User: How can an antibody grip a surface where greasy side chains lie among charges and exposed loop backbone? That is the problem on ThiS, a thiamine biosynthesis protein from Capnocytophaga.

The target sequence is: MEITINNQSVHFEKQPLLEELVLSFTSGKINGIAVALNGKVIAKEQWTATLVNTSDNVLIITATQGG

The starting antibody Fv is: VH: QVQLPESGPRLVKPSETLSLTCSVSGESINGRLTGWTWIRQHPGKGLEWIGNIYYIGMILYSPSLKTRLTISIDTSKNQFYLRLNSATAADTAVYYCARLSYKKRGGEYDGEAIDVWGQGTTVTVSS VL: DIVMTQSPLSLPVTPGEPASISCRSSQSYNDYGIPLDVDWYLQKPGQSPQLLIYLTSTRASGVPDRFSGSGSGTYFTLKISRVEAEDVGVYYCMQHDGTTYTFGQGTKVEIK

Structure prediction before any mutation:
């Protein structure tokens, strides 16, 4: 399945939970980041219950600006 | 107990492909929050990272090896693999496979670490 | 890519005395602007490396409390409060930025 992460197309063998995707891309460094799925910010406590689908758009960003 | 024996030919001729297998026991390689890594150690030298593969299929390669390197996983055999094409004497090393685990600080994930190592296998690249 | 520089590269010690190893990184932050941590590994003679400290200061399971890690930014330290004979080997720091993983050169600790 293909997913867009920070404007890059990425192939996954298995449908990921948002937590799995975010942890792998940040090497576990999730303190101080925010995640949007298809333009909607998803709270960290909801990542374990959020499936990511084919053609979804995930944006991983710093939660604070000007850091 | 998680164990990660490495296996493969101990001698490889120059220009041939170096191929190694890591057989994971005591744990399923299908762990959703784990990654798997290869590291090598040249004779008398320090540790050098080779690459990672994660359960969801993400792969990272060392930039210096990327053009020759393939890492793959077979979840049905509980194994992951290293292939390094066009081997040279500079690839002579002890090769380790290892487990990456996400780590918490203050109850929240805040990094990862290499927490289980294989025993290592020596590969010599020589005519 | 991260460059990790350890000091000293050789550390002869007397059992019962303290020891300290430093590690300096060329980089303070990952690609998302998050501060980087350092992990520490020990390779005892004839053995595979083993994790000692992760996330700069957290001891791995089974690691004695005489080992401690600290630091921030680009400068990190591993300390052994009282060296024991079993602590000999090569100590490596490691840092990763989410793209590459880099070990220091190693510090050989041996009994003098």
């Amino acid at each position: 399945m293909e997913i867009t992460i920070n404007n890059q197309s990425v192939h996954f063998e298995k449908q990921p939970l948002l937590e799995e995707l975010v942890l792998s891309f940040t090497s576990g460094k999730i303190n101080g980041i925010a995640v949007a799925l298809n333009g909607k910010v998803i709270a960290k406590e909801q990542w374990t219950a959020t499936l990511v689908n084919t053609s979804d758009n995930v944006l991983i960003i710093t939660a604070t600006q000007g850091g | 107990q998680v164990q990660l024996p490495e296996s493969g030919p101990r001698l490889v001729k120059p220009s041939e492909t170096l191929s190694l297998t890591c057989s994971v026991s005591g744990e399923s390689i299908n762990g959703r929050l784990t990654g798997w890594t290869w590291i090598r150690q040249h004779p008398g030298k320090g540790l050098e990272w080779i690459g990672n593969i994660y359960y969801i299929g993400m792969i990272l390669y060392s930039p210096s090896l990327k053009t020759r390197l393939t890492i793959s996983i077979d979840t049905s055999k509980n194994q992951f693999y290293l292939r390094l094409n066009s081997a040279t004497a500079a690839d002579t090393a002890v090769y380790y496979c290892a487990r990456l685990s996400y780590k918490k600080r203050g109850g929240e994930y805040d990094g990862e670490a290499i927490d289980v190592w294989g025993q290592g296998t020596t590969v010599t690249v020589s005519s | 890519d991260i460059v990790m520089t350890q000091s000293p590269l050789s550390l002869p010690v007397t059992p019962g005395e303290p020891a300290s190893i430093s590690c300096r990184s060329s980089q303070s932050y990952n690609d998302y602007g998050i501060p980087l941590d350092v992990d520490w590994y020990l390779q005892k003679p004839g053995q595979s490396p083993q994790l000692l400290i992760y996330l700069t200061s957290t001891r791995a399971s089974g690691v004695p409390d005489r080992f401690s890690g600290s630091g921030s930014g680009t400068y990190f330290t591993l300390k052994i409060s009282r060296v024991e004979a079993e602590d000999v080997g090569v100590y490596y720091c490691m840092q990763h930025d989410g793209t590459t993983y880099t070990f220091g050169q190693g510090t050989k600790v041996e009994i003098k």

Advisor: It has to cover the nonpolar patches while giving buried polar groups partners to replace water. All structures and outcomes here are computed, not measured, and are judged at the binding interface. Numbering runs sequentially along each chain. Each variant is compared with the template, the best design so far.

User: What do heavy-chain Y55H and light-chain G98A do?

Advisor: Predicted affinity is higher, and this variant becomes the template. Heavy-chain Tyr55 rests against target Lys14, whereas histidine hydrogen-bonds to Glu20 on the target's helix. Light-chain Gly98 only grazes target Ser27, while alanine's methyl meets target Thr26. Either change could account for the gain.

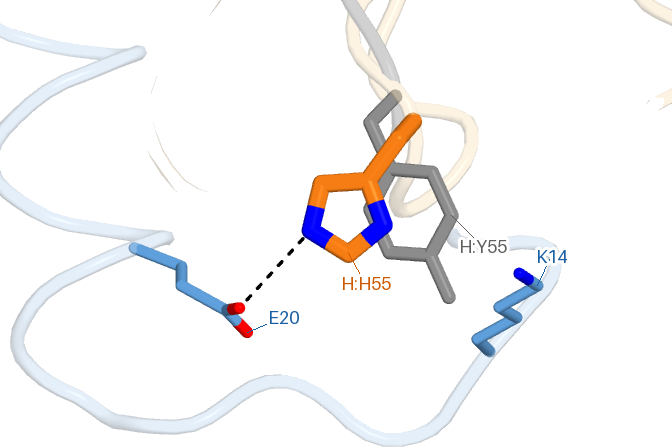
Heavy-chain Y55H with target Lys14 and Glu20, showing the old side chain in gray, the new in orange and target residues in blue. Each close-up shows one of several predicted models, with close polar atoms joined by dashes; a bond that most other predictions lack is treated as absent in the text.

User: What about heavy-chain Y102K with light-chain Y101R?

Advisor: The pair lowers predicted affinity. In CDR-H3, heavy-chain Tyr102 covers target Leu23, Ser27 and Gly28 and hydrogen-bonds to the backbone of target Ser24. Lysine keeps the packing but loses the bond, while the light-chain arginine preserves tyrosine's bond to target Ser27. Partly burying either new charge may be costly.

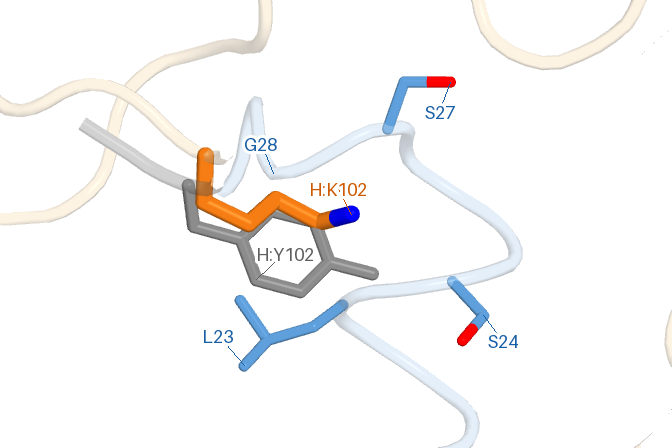
Heavy-chain Y102K with target Leu23, Ser24, Ser27 and Gly28.

User: And heavy-chain L33P, in CDR-H1?

Advisor: Predicted affinity is about the same, so the template stays. Leucine merely brushes target Glu19 and Leu23, and proline brushes only Leu23, so there seems little to lose.

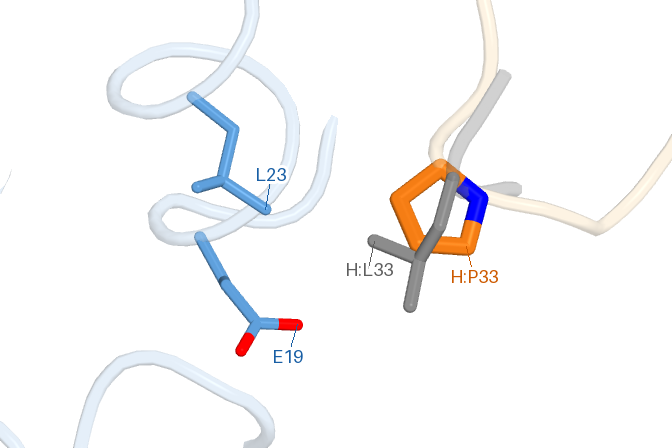
Heavy-chain L33P with target Glu19 and Leu23.

User: Suppose heavy-chain Y102K comes with heavy-chain E112P?

Advisor: Predicted affinity is far lower. Proline has no amide hydrogen, and the backbone bond from heavy-chain Glu112 to target Ser27 disappears. Lysine bonds to the backbone of target Leu23 but leaves target Gly28. The antibody also shifts, separating heavy-chain His55 from target Glu20, and either change could be responsible.

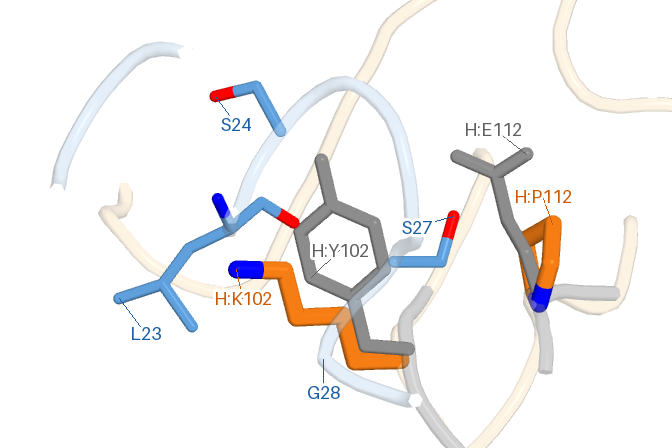
Heavy-chain Y102K and E112P with target Leu23, Ser24, Ser27 and Gly28, the old binder overlaid on the new pose.

User: How does heavy-chain M58F fare?

Advisor: It gives higher predicted affinity and becomes the template. In CDR-H2, methionine lies against target Phe12, Ser24 and Phe25. Phenylalanine keeps these and reaches target Val10 too. A broad, rigid ring probably covers this largely hydrophobic patch between strand and helix more fully.

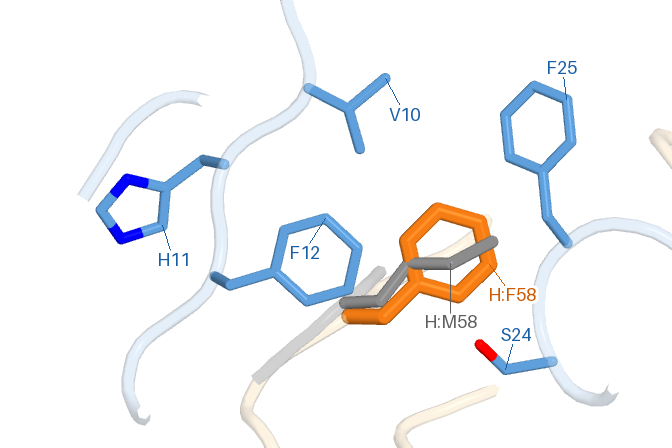
Heavy-chain M58F with target Val10, His11, Phe12, Ser24 and Phe25.

User: What happens with heavy-chain Y102F?

Advisor: Predicted affinity hardly moves, and the template is unchanged. The bond to the backbone of target Ser24 goes, but the ring sits against that residue and still covers target Leu23, Ser27 and Gly28. The hydroxyl appears dispensable.

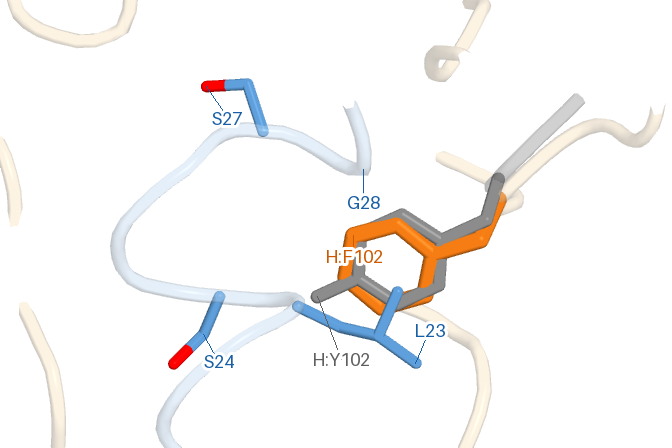
Heavy-chain Y102F with target Leu23, Ser24, Ser27 and Gly28.

User: And heavy-chain E112A with light-chain I34L?

Advisor: Predicted affinity stays level, so neither is kept. Alanine gives up glutamate's packing and backbone bond with target Ser27. The light-chain leucine stays on target Gly32 and trades target Ile33 for Lys29. Both positions seem tolerant, unless the effects cancel.

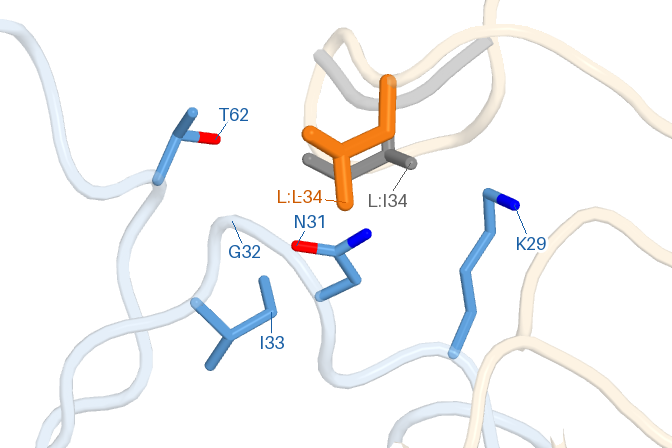
Light-chain I34L with target Lys29, Asn31, Gly32, Ile33 and Thr62.

User: What does heavy-chain E108D do?

Advisor: It leaves predicted affinity much the same and is not adopted. The shorter acid loses glutamate's contacts with target Ile30 and Asn31, including a hydrogen bond, but keeps the salt bridge to target Lys44. The lost contacts apparently contribute little.

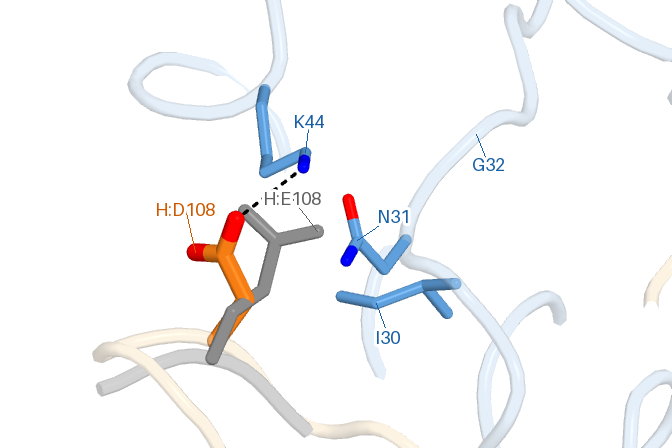
Heavy-chain E108D with target Ile30, Asn31, Gly32 and Lys44.

User: How about heavy-chain G57Y with heavy-chain G111K?

Advisor: Predicted affinity is far lower, and the complex cannot be modelled reliably. In the template, heavy-chain Gly57 skims target His11, Phe12 and Glu13, while heavy-chain Gly111 bonds backbone to backbone with target Gly28. Large side chains may crowd these spots or distort the loops, but the new contacts are unknown.

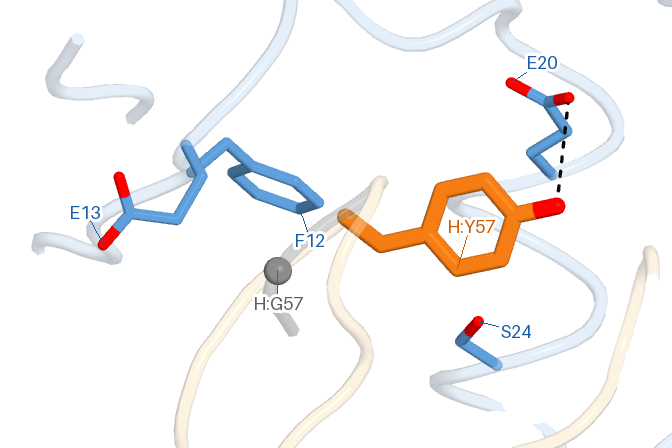
Heavy-chain G57Y with target Phe12, Glu13, Glu20 and Ser24.

User: What if heavy-chain L33Y accompanies heavy-chain Y102F?

Advisor: Predicted affinity is higher, and both enter the template. Where leucine only grazes target Leu23, tyrosine lies against it and target Glu19, hydrogen-bonding to the acid. The phenylalanine again swaps a hydrogen bond for packing on target Ser24. Since that change is neutral alone, the new tyrosine probably supplies the gain, its ring and hydroxyl suiting a mixed greasy and charged patch.

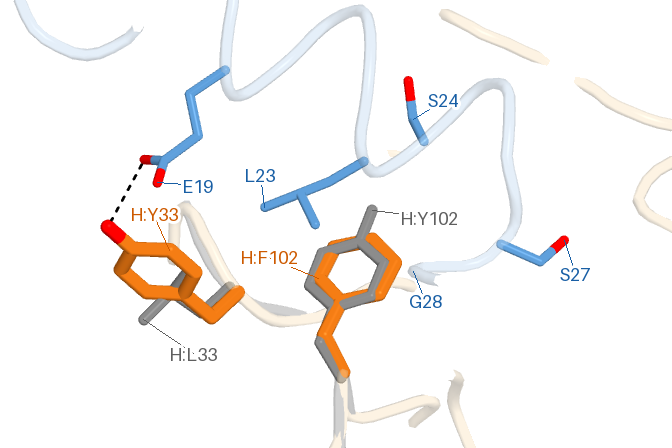
Heavy-chain Y102F and L33Y with target Glu19, Leu23, Ser24, Ser27 and Gly28.

User: And heavy-chain Y109F?

Advisor: There is no real difference in predicted affinity, so the template stands. Either ring rests on target Leu23 and Ile30, and the backbone bond to Ile30 persists. None of this needs the hydroxyl.

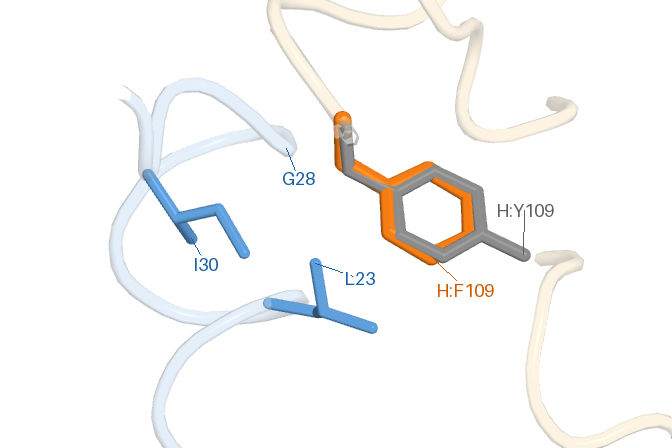
Heavy-chain Y109F with target Leu23, Gly28 and Ile30.

User: What comes of heavy-chain Y54H with heavy-chain F102L?

Advisor: Together they make predicted affinity much lower. Histidine still touches target Ser24, as tyrosine does, but leucine holds only target Leu23, abandoning Ser24, Ser27 and Gly28. Heavy-chain His55 also loses its bond to target Glu20. Smaller side chains may leave the helix poorly covered.

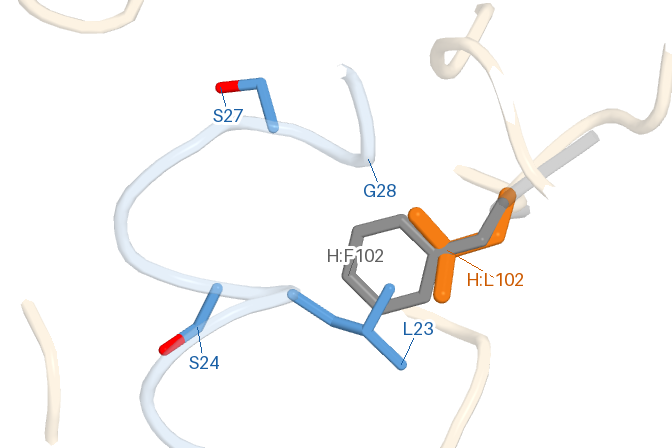
Heavy-chain F102L with target Leu23, Ser24, Ser27 and Gly28.

User: And heavy-chain Y54A with light-chain L55D?

Advisor: Predicted affinity is far lower. Alanine scarcely reaches target Ser24, where tyrosine packs. The light-chain aspartate, like leucine, only brushes target Lys29 and forms no salt bridge. Both the missing ring and the unpaired charge could contribute.

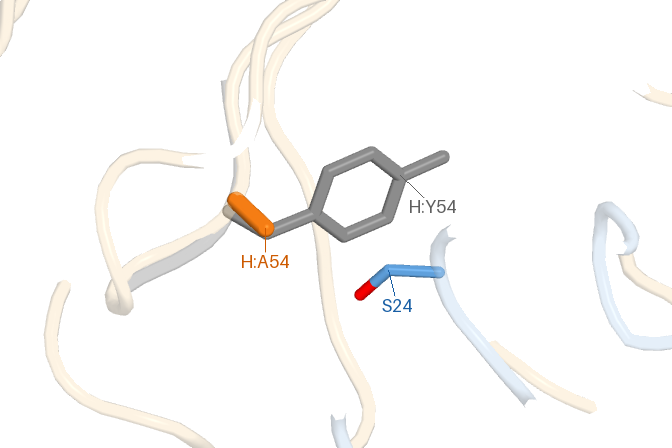
Heavy-chain Y54A with target Ser24.

User: What about heavy-chain Y54L with heavy-chain E112R?

Advisor: This variant has lower predicted affinity. Arginine keeps glutamate's contacts and adds hydrogen bonds to target Ser24 and Ser27. However, leucine loses most of tyrosine's contact with that serine at position 24, and heavy-chain Tyr33 and Phe58 give up some packing on the helix. The extra bonds apparently cannot compensate.

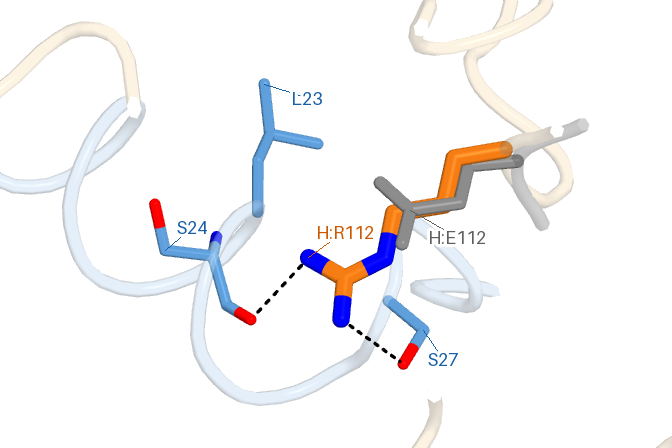
Heavy-chain E112R with target Leu23, Ser24 and Ser27.

User: How do heavy-chain F58L and heavy-chain D110N fare together?

Advisor: Predicted affinity ends up far lower. Leucine keeps target Phe12, Ser24 and Phe25 but falls short of Val10, while asparagine retains aspartate's backbone bonds to target Gly28 and Lys29. Losing the ring fits the earlier result at that position, though removing a negative charge near the lysine may also matter.

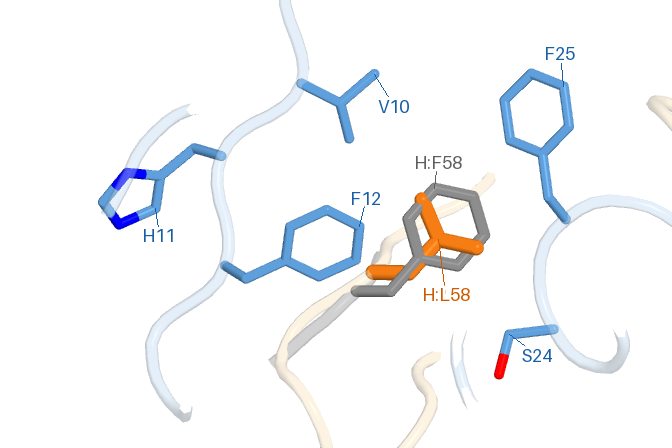
Heavy-chain F58L with target Val10, His11, Phe12, Ser24 and Phe25.

User: What does light-chain L55K do?

Advisor: It leaves predicted affinity much lower. Leucine in CDR-L2 only grazes target Lys29, and lysine finds no lasting partner, so direct contacts explain little. Heavy-chain Tyr109 loses its backbone bond to target Ile30, suggesting that the leucine supports CDR-H3. Repulsion from target Lys29 is also possible.

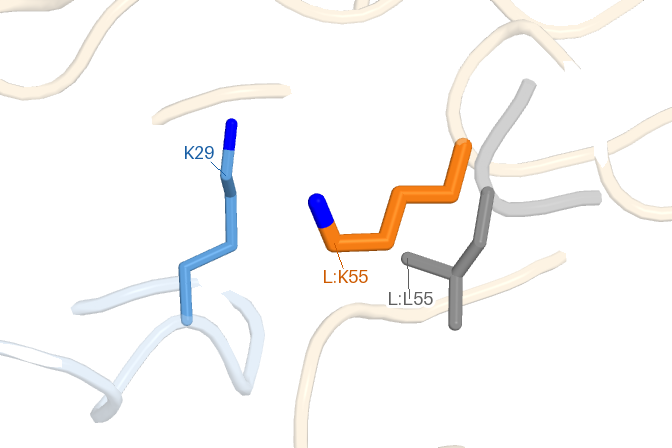
Light-chain L55K with target Lys29.

User: And heavy-chain F102L with heavy-chain E112D?

Advisor: Predicted affinity is lower. Aspartate preserves glutamate's contacts with target Ser27, whereas leucine again retreats to target Leu23 alone. The lost ring is the likelier cause, although this pairing does not isolate it.

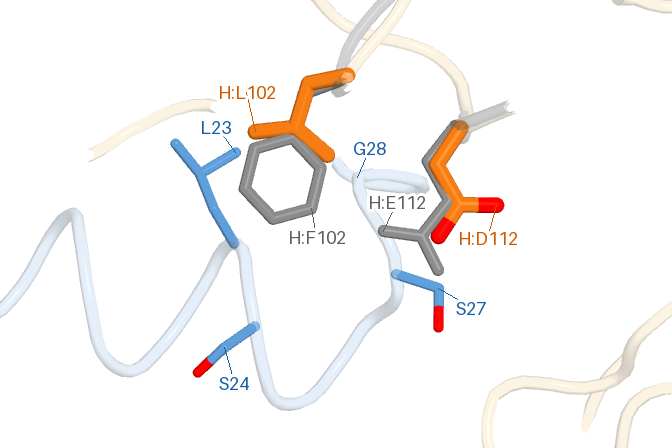
Heavy-chain F102L and E112D with target Leu23, Ser24, Ser27 and Gly28.

User: What about heavy-chain N30E?

Advisor: Predicted affinity is essentially unchanged, so the template stays. Asparagine hardly meets target Lys14, while glutamate forms a salt bridge with it. At the edge of the interface, that pairing may only repay the cost of displacing water.

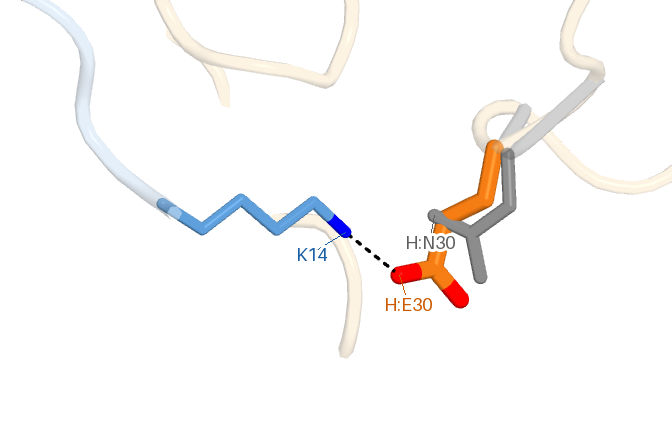
Heavy-chain N30E with target Lys14.

User: Which design is best overall?

Advisor: The one carrying heavy-chain L33Y, Y55H, M58F and Y102F with light-chain G98A. Its predicted affinity is far higher than the starting antibody's, and its interface is modelled with confidence.

Its sequence is: VH: QVQLPESGPRLVKPSETLSLTCSVSGESINGRYTGWTWIRQHPGKGLEWIGNIYHIGFILYSPSLKTRLTISIDTSKNQFYLRLNSATAADTAVYYCARLSFKKRGGEYDGEAIDVWGQGTTVTVSS VL: DIVMTQSPLSLPVTPGEPASISCRSSQSYNDYGIPLDVDWYLQKPGQSPQLLIYLTSTRASGVPDRFSGSGSGTYFTLKISRVEAEDVGVYYCMQHDATTYTFGQGTKVEIK

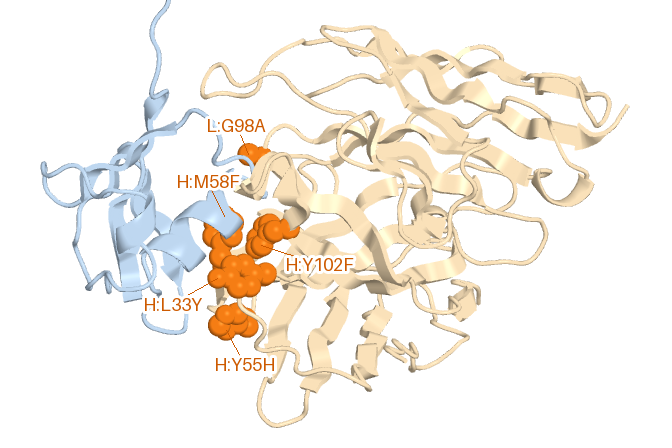
The whole final complex, with the target pale blue, the binder pale orange and side chains that differ from the start as orange spheres.

User: So what does this target want from a binder?

Advisor: The predictions favor aromatic rings around its helix. Heavy-chain Phe58 covers target Val10, Phe12 and Phe25, and heavy-chain Tyr33 combines packing on target Leu23 with a bond to target Glu19. Heavy-chain positions 102 and 109 accept phenylalanine or tyrosine. Tyrosine seems preferable at heavy-chain 54, against target Ser24, though it is only ever replaced alongside another change.

Polar partners complete the modelled interface. Heavy-chain Arg32 and His55 meet target Glu20, an acid of either length at heavy-chain 108 meets target Lys44, and light-chain Asp37 meets target Lys29. The CDR-H3 backbone pairs with the target loop from Ser27 to Ile30.

The predictions argue against shrinking those rings, putting lysine at heavy-chain 102, enlarging heavy-chain Gly57 and Gly111 together, or charging light-chain Leu55. An extra salt bridge at the rim brings no predicted gain.